The target is a bacterial transcriptional regulator of the ArsR family. The site is a largely hydrophobic surface formed by helices near both ends of its chain.

Target sequence: MSIEEMELGADQAVSLLKAMANRHRLIILCCLQGGELSVGELNQKIGLSQSALSQHLALLRRDQLVKTRKEAQTVYYSLRSAEVEAIIATLHNLYCAS

Starting minibinder, 73 residues in three helices: SNSEEERILFALEILAMGLIAIRKAKSKSEIRAAVSRYSSFLREYAKGLSPRAKRLAENAIEQLERVARRKMS

Backbone model:
Amino acid sequence: MSIEEMELGADQAVSLLKAMANRHRLIILCCLQGGELSVGELNQKIGLSQSALSQHLALLRRDQLVKTRKEAQTVYYSLRSAEVEAIIATLHNLYCAS
Amino acid sequence: SNSEEERILFALEILAMGLIAIRKAKSKSEIRAAVSRYSSFLREYAKGLSPRAKRLAENAIEQLERVARRKMS
Repeated sequence: MSIEEMELGADQAVSLLKAMANRHRLIILCCLQGGELSVGELNQKIGLSQSALSQHLALLRRDQLVKTRKEAQTVYYSLRSAEVEAIIATLHNLYCAS
Repeated sequence: SNSEEERILFALEILAMGLIAIRKAKSKSEIRAAVSRYSSFLREYAKGLSPRAKRLAENAIEQLERVARRKMS
């Protein structure tokens, strides 16, 4: 790996971590470790208003941390990549589990 | 505290760089080299640190190995 590729990889790593850096967004990502959840299922697990949850989900989708699947009128969210999954699994004992 | 947050972020940066290196690797040899290199960085990071920081490093190494195995299979 060249020095230029290493610097680009570090920029990508920082960008990913910045996109995750919010208490509620981390909790949402932790909830998704077990598989996809609908917005309603996330709302039941997380003590946010629907509008606040929707704002966080929109940011997570924009920053490519989650992906969506529509089934009828229901939207399901899941973790987008192996990198996101691995980072959240590493943090599990610090932020997701009690 | 602030210093524990800095330690967590540093470990996560090493992990993320390793995961990106595995994703970009084009051979099993390159995958194994990436795992070895970034696992070594995490072990050095964890030397002399709290049990929590060591556990974080161990979890990060486990994830590098897991992702590498998936790509090589």

All structures were computer models, and all binding effects were predicted from them rather than measured. Each round mutated the template, the best binder so far. Mutated residues belong to the binder, and their contact partners to the target.

## Round 1

N59F replaced a helix 3 asparagine that grazed target Thr90 and Asn93. Predicted binding was improved, and the variant became the template. The ring packed against Ala89, Thr90 and Asn93, probably burying surface that the small polar side chain had left open.

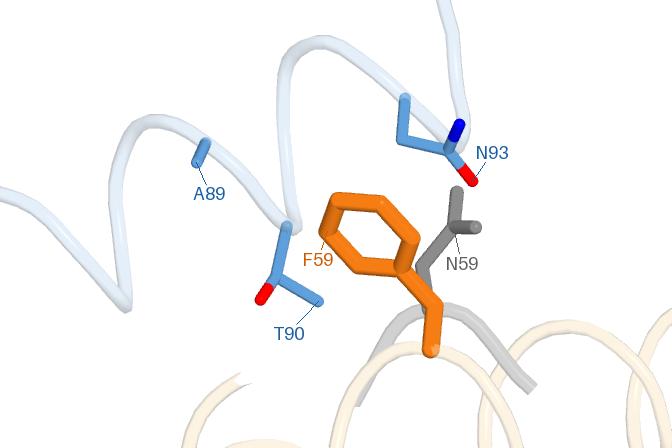
N59F beside target Ala89, Thr90 and Asn93, with the old side chain gray, the new one orange and the target blue. Dashes in these pictures mark polar contacts in a single prediction; only those that persist from model to model count as bonds in the text.

## Round 2

L12V, R23K, F59A and Q63W changed Leu12 (against target Leu17, Thr90 and Leu91), Arg23 (salt-bridged to Glu83), the new Phe59, and Gln63 (against Ala86). The set was predicted to be strongly deleterious. No reliable binding mode emerged, possibly because shrinking Leu12 and Phe59 hollowed out the interface.

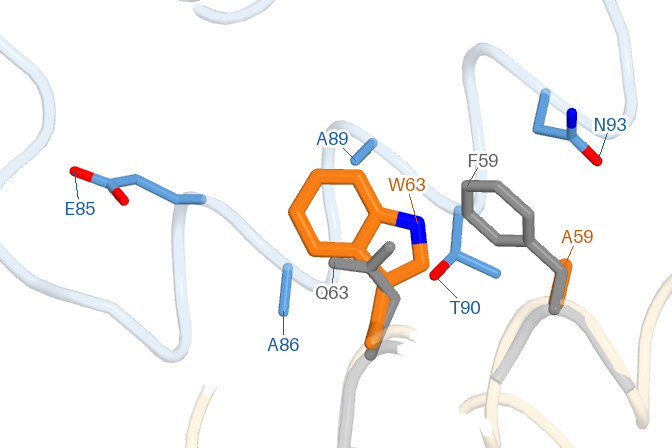
Q63W and F59A, overlaid on the template near target Ala86, Ala89 and Thr90.

## Round 3

I8V shortened a side chain resting on target Leu94, K24N replaced a lysine hydrogen-bonded to Gln12, and E62K and E65K reversed charges outside the interface. Predicted affinity was higher, and all four were kept. Val8 still met Leu94, while binder Arg23 took over the bond to Gln12. These contacts did not explain the gain.

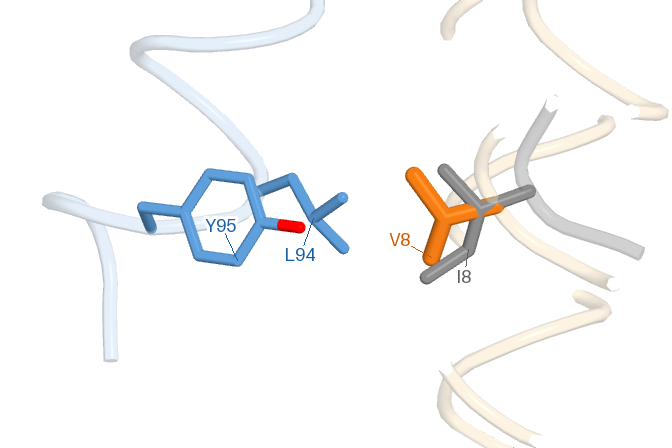
I8V near target Leu94 and Tyr95.

## Round 4

E13F and A16L enlarged residues lying on target Leu17 and Ala13, respectively. N24S and L56K altered light contacts, the first with Gln12, the second with Thr90 and Leu94. Predicted binding was greatly reduced, and the binder could not be placed with confidence. Leucine may have been too large for the close fit against Ala13.

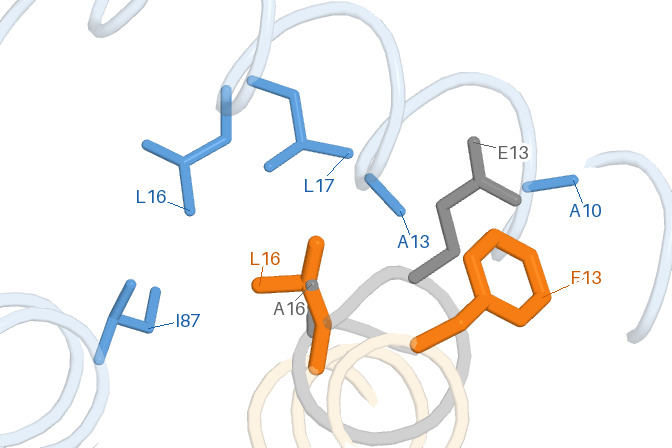
A16L and E13F near target Ala13, Leu16 and Leu17.

## Round 5

N24F, Y38M, F41I and L56R came together. Asn24 had brushed target Gln12, Tyr38 had brushed Met1, and Leu56 had skimmed Thr90 and Leu94; Phe41 had no steady partner. Predicted affinity was far lower, with no dependable model of the complex. A charge beside Leu94 or disturbed packing of binder helix 2 could have contributed.

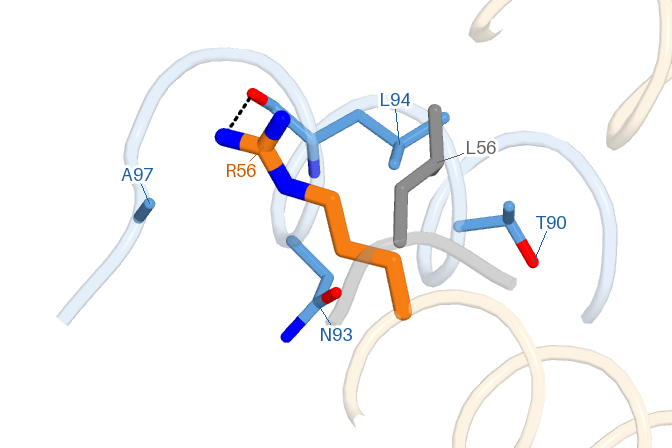
L56R near target Thr90, Asn93 and Leu94.

## Round 6

L15F enlarged a helix 1 leucine lying on target Ile87 and Thr90, while N2L and R7Q changed residues off the interface. The combination was predicted to be deleterious. Phe15 also reached Ala86, but the binder's Leu12 lost Leu17, Arg23 lost Gln12, and Gln63 lost Ala86. Those losses may have offset the added packing.

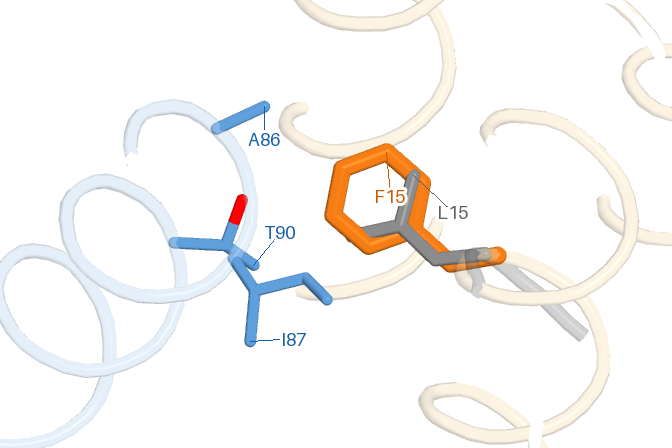
L15F beside target Ala86, Ile87 and Thr90.

## Round 7

A16V and L19M altered helix 1 where it met target Ala13 and the Glu83, Ala86 and Ile87 patch. R37N replaced an arginine touching Met1, and R52A one that lay on Leu94 and hydrogen-bonded to its backbone. Predicted binding fell sharply, leaving no trustworthy arrangement. Crowding at position 16 and loss of the Arg52 anchor were both plausible causes.

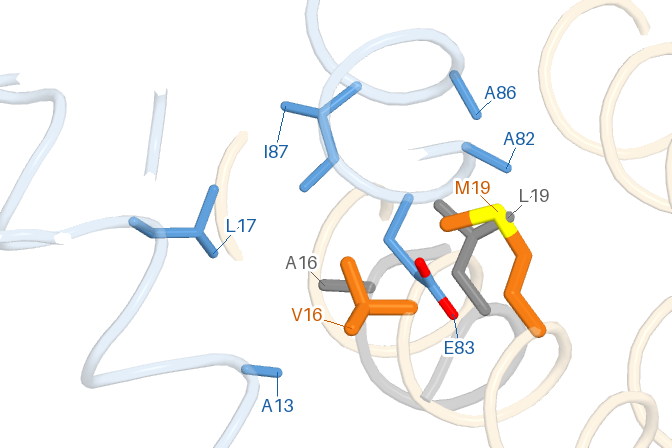
L19M and A16V near target Ala13, Glu83, Ala86 and Ile87.

## Round 8

R23K alone replaced the arginine that hydrogen-bonded to target Gln12 and salt-bridged Glu83. It was predicted to be neutral, and the template stayed. Lysine kept only the packing against Glu83, suggesting that the polar bonds added little, as is common where water competes for them.

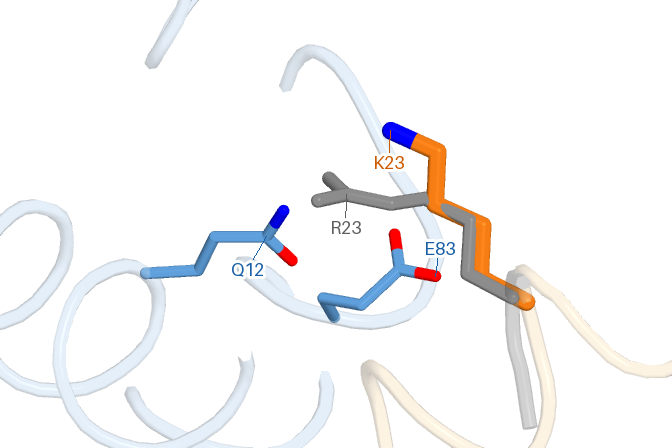
R23K near target Gln12 and Glu83.

## Round 9

R23E reversed the charge facing target Glu83, F41M changed a residue without steady contacts, and L56K replaced the leucine skimming Thr90 and Leu94. Predicted affinity was much lower. The modelled placement was unreliable, perhaps reflecting repulsion from Glu83 or a charge beside hydrophobic Leu94.

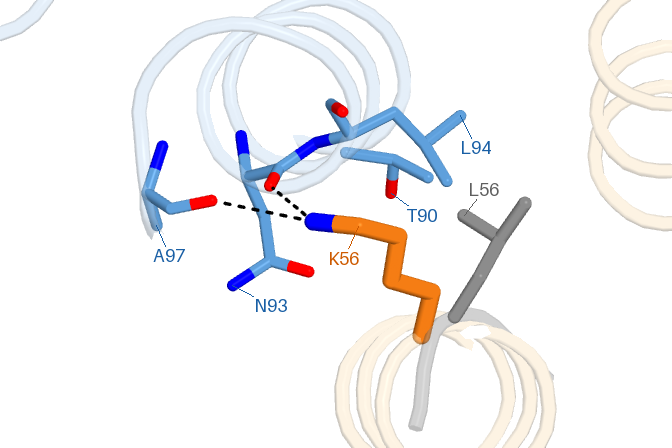
L56K near target Thr90, Asn93 and Leu94.

## Round 10

L15F, R23K and L56M revisited the residues facing target Ile87, Glu83 and Leu94, respectively. Predicted binding was essentially unchanged, and none was kept. Phe15 added Ala86 and Met56 settled onto Thr90 and Leu94, but binder Val8 lost Leu94, Leu12 lost Leu17, and position 23 lost its polar bonds. Gains and losses may have cancelled.

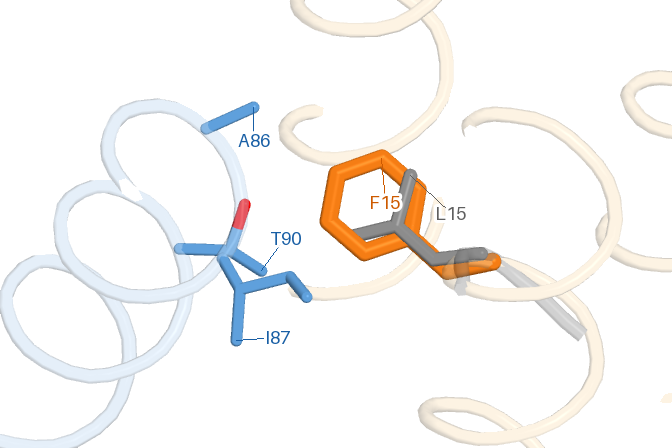
L15F with target Ala86, Ile87 and Thr90.

## Round 11

L9Q changed a leucine grazing target Leu17, R23K the partner of Gln12 and Glu83, and S40R a serine outside the interface. The set was predicted to be neutral and was dropped. Gln9 still grazed Leu17, Lys23 lay on Glu83, and Arg40 found no partner, so positions 9 and 40 appeared tolerant.

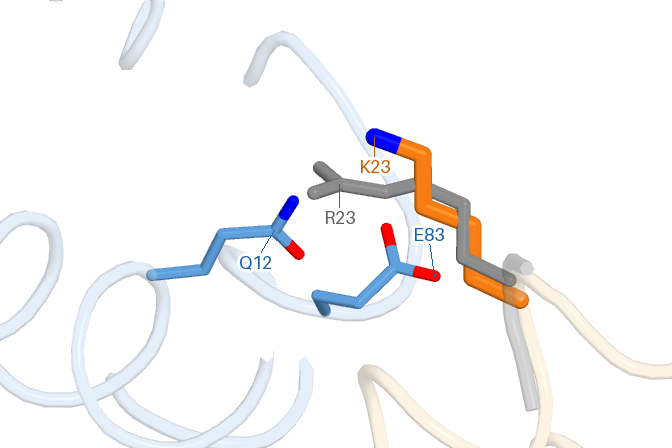
R23K beside target Gln12 and Glu83.

## Round 12

E13Y, R23N and F59T replaced the residues on target Leu17, on Gln12 and Glu83, and on Ala89, Thr90 and Asn93, respectively. Predicted binding was greatly reduced. Tyr13 added Ala13, but Asn23 hardly reached Glu83 and Thr59 held only Thr90. Given round 1, losing the Phe59 ring probably contributed.

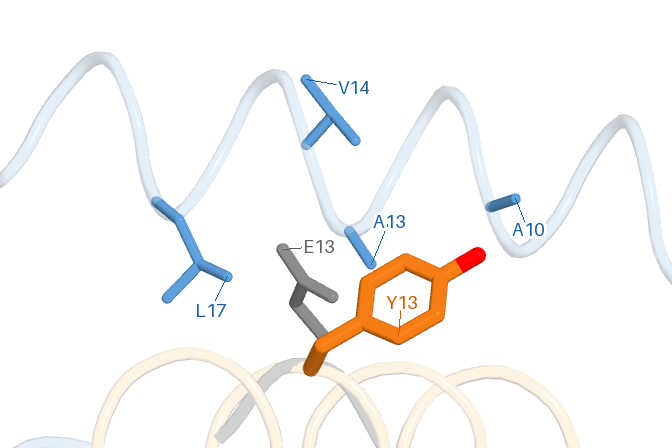
E13Y near target Ala10, Ala13 and Leu17.

## Round 13

L15F and L56M, at the leucines facing target Ile87, Thr90 and Leu94, were joined by A53I, which lay off the interface. The trio was predicted to be beneficial and became the template. Phe15 and Met56 packed as in round 10, and binder Leu12 again lost Leu17, but Val8 kept Leu94 and Arg23 kept its salt bridge. Ile53 made no steady target contact and may have helped indirectly, by supporting helix 3.

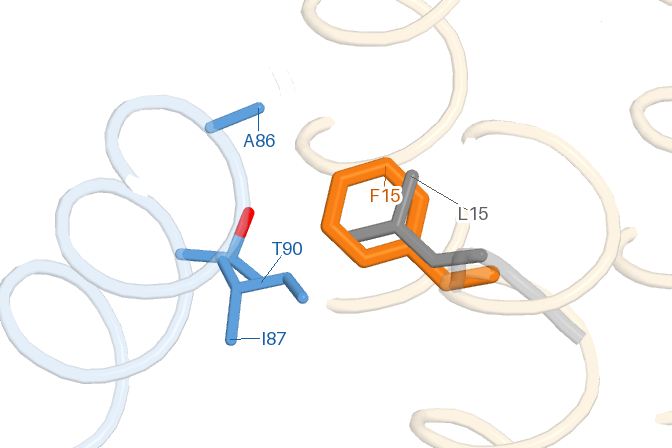
L15F next to target Ala86, Ile87 and Thr90.

## Round 14

M17R, I20S, R23S and N24E changed a stretch of helix 1. Met17 had covered target Ala10, Ile20 had covered Gln12 and Ala13, Arg23 had paired with Glu83, and Asn24 now hydrogen-bonded to Gln12. Predicted affinity was far lower. Arg17 bonded to the Met6 backbone, but the others kept only faint contacts. One hydrogen bond probably could not repay the lost hydrophobic packing.

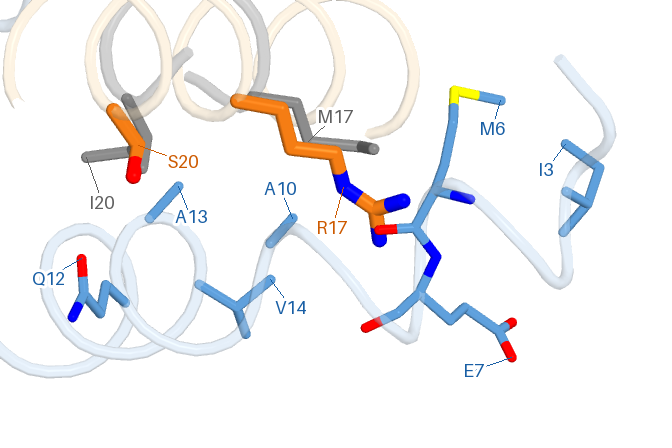
M17R and I20S near target Met6, Ala10, Gln12 and Ala13.

## Round 15

V8I restored the original residue on target Leu94, R23K changed the partner of Glu83, and R37L and Y38F altered helix 2, where Arg37 rested on Met1 and Tyr38 brushed it. Predicted binding was improved, and all four entered the template. Ile8 and Lys23 packed on their old partners, without the salt bridge. Phe38 took over Met1 as Leu37 drew back, and binder Phe41 gained Met6. This hydrophobic patch may explain the gain.

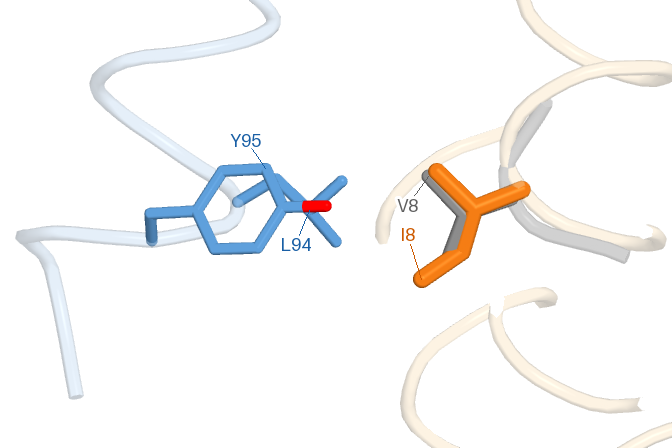
V8I near target Leu94 and Tyr95.

## Round 16

I8L, E13D, M17I and R70P changed the residues on target Leu94, on Leu17, on Met6 and Ala10, and salt-bridged to Glu85, respectively. They were predicted to be strongly deleterious. Leu8 held Leu94, but Asp13 scarcely reached Leu17, Ile17 lost Met6, and Pro70 lost Glu85. Elsewhere, binder Ala16 and Phe41 lost their contacts, while Leu12 and Ile20 made new ones. Shorter side chains and a helix-breaking proline probably loosened the fit.

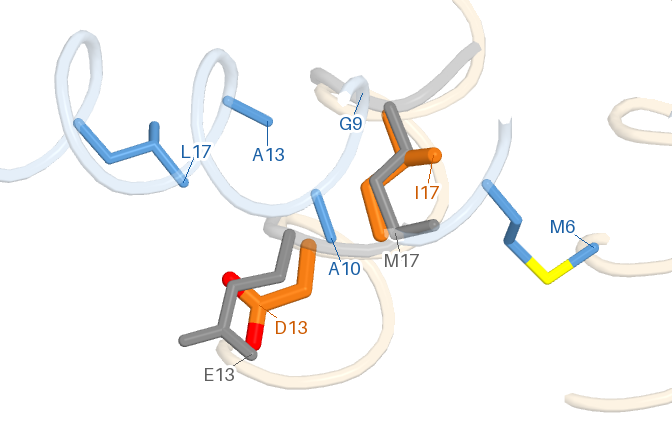
M17I and E13D near target Met6, Ala10 and Leu17.

## Round 17

E13Y replaced the glutamate on target Leu17, while F15L and F59N reverted the rings lying along Ala86 to Asn93. Predicted affinity was lower. Tyr13 shifted to Ala10 and Ala13, Leu15 lost Ala86, and Asn59 lost Ala89 but hydrogen-bonded to Thr90. As in round 1, asparagine seemed a poorer fit than phenylalanine.

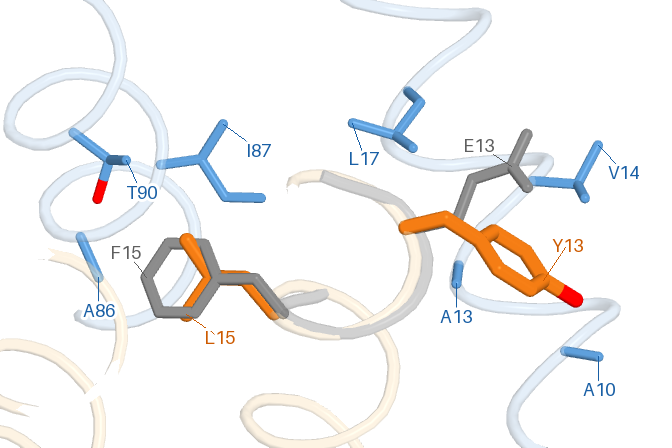
F15L and E13Y near target Ala13, Leu17, Ile87 and Thr90.

## The resulting design

The round 15 template was the best overall, with a confidently modelled interface and predicted binding far above that of the start.

Final sequence: SNSEEERILFALEIFAMGLIAIKNAKSKSEIRAAVSLFSSFLREYAKGLSPRIKRMAEFAIKQLKRVARRKMS

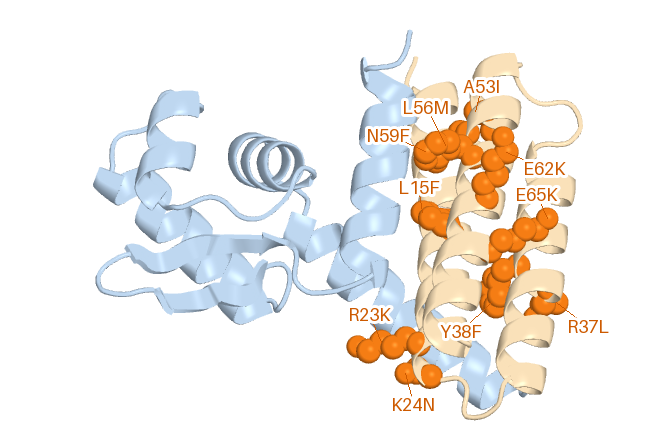
The final complex, with the target pale blue, the binder pale orange and side chains that differ from the start as orange spheres.

The predictions favored broad hydrophobic coverage. Binder Ile8, Leu12, Phe15, Leu19, Met56 and Phe59 lined the target's C-terminal helix, with Arg52 and Arg70 bonding to the Leu94 backbone and Glu85. Only Phe59 was shown to help on its own, and the effect of Phe15 depended on its companions. Against the target's N-terminal region, the models favored a small Ala16, hydrophobic Met17 and Ile20, and aromatic Phe38 and Phe41. Arginine and lysine served equally at position 23.

The predictions disfavored smaller residues at binder position 59, larger ones at 16, polar ones at 17 and 20, short or acidic ones at 23, positive charge at 56 and proline at 70. Apart from asparagine at 59, these appeared only alongside other mutations, so their individual costs remained uncertain.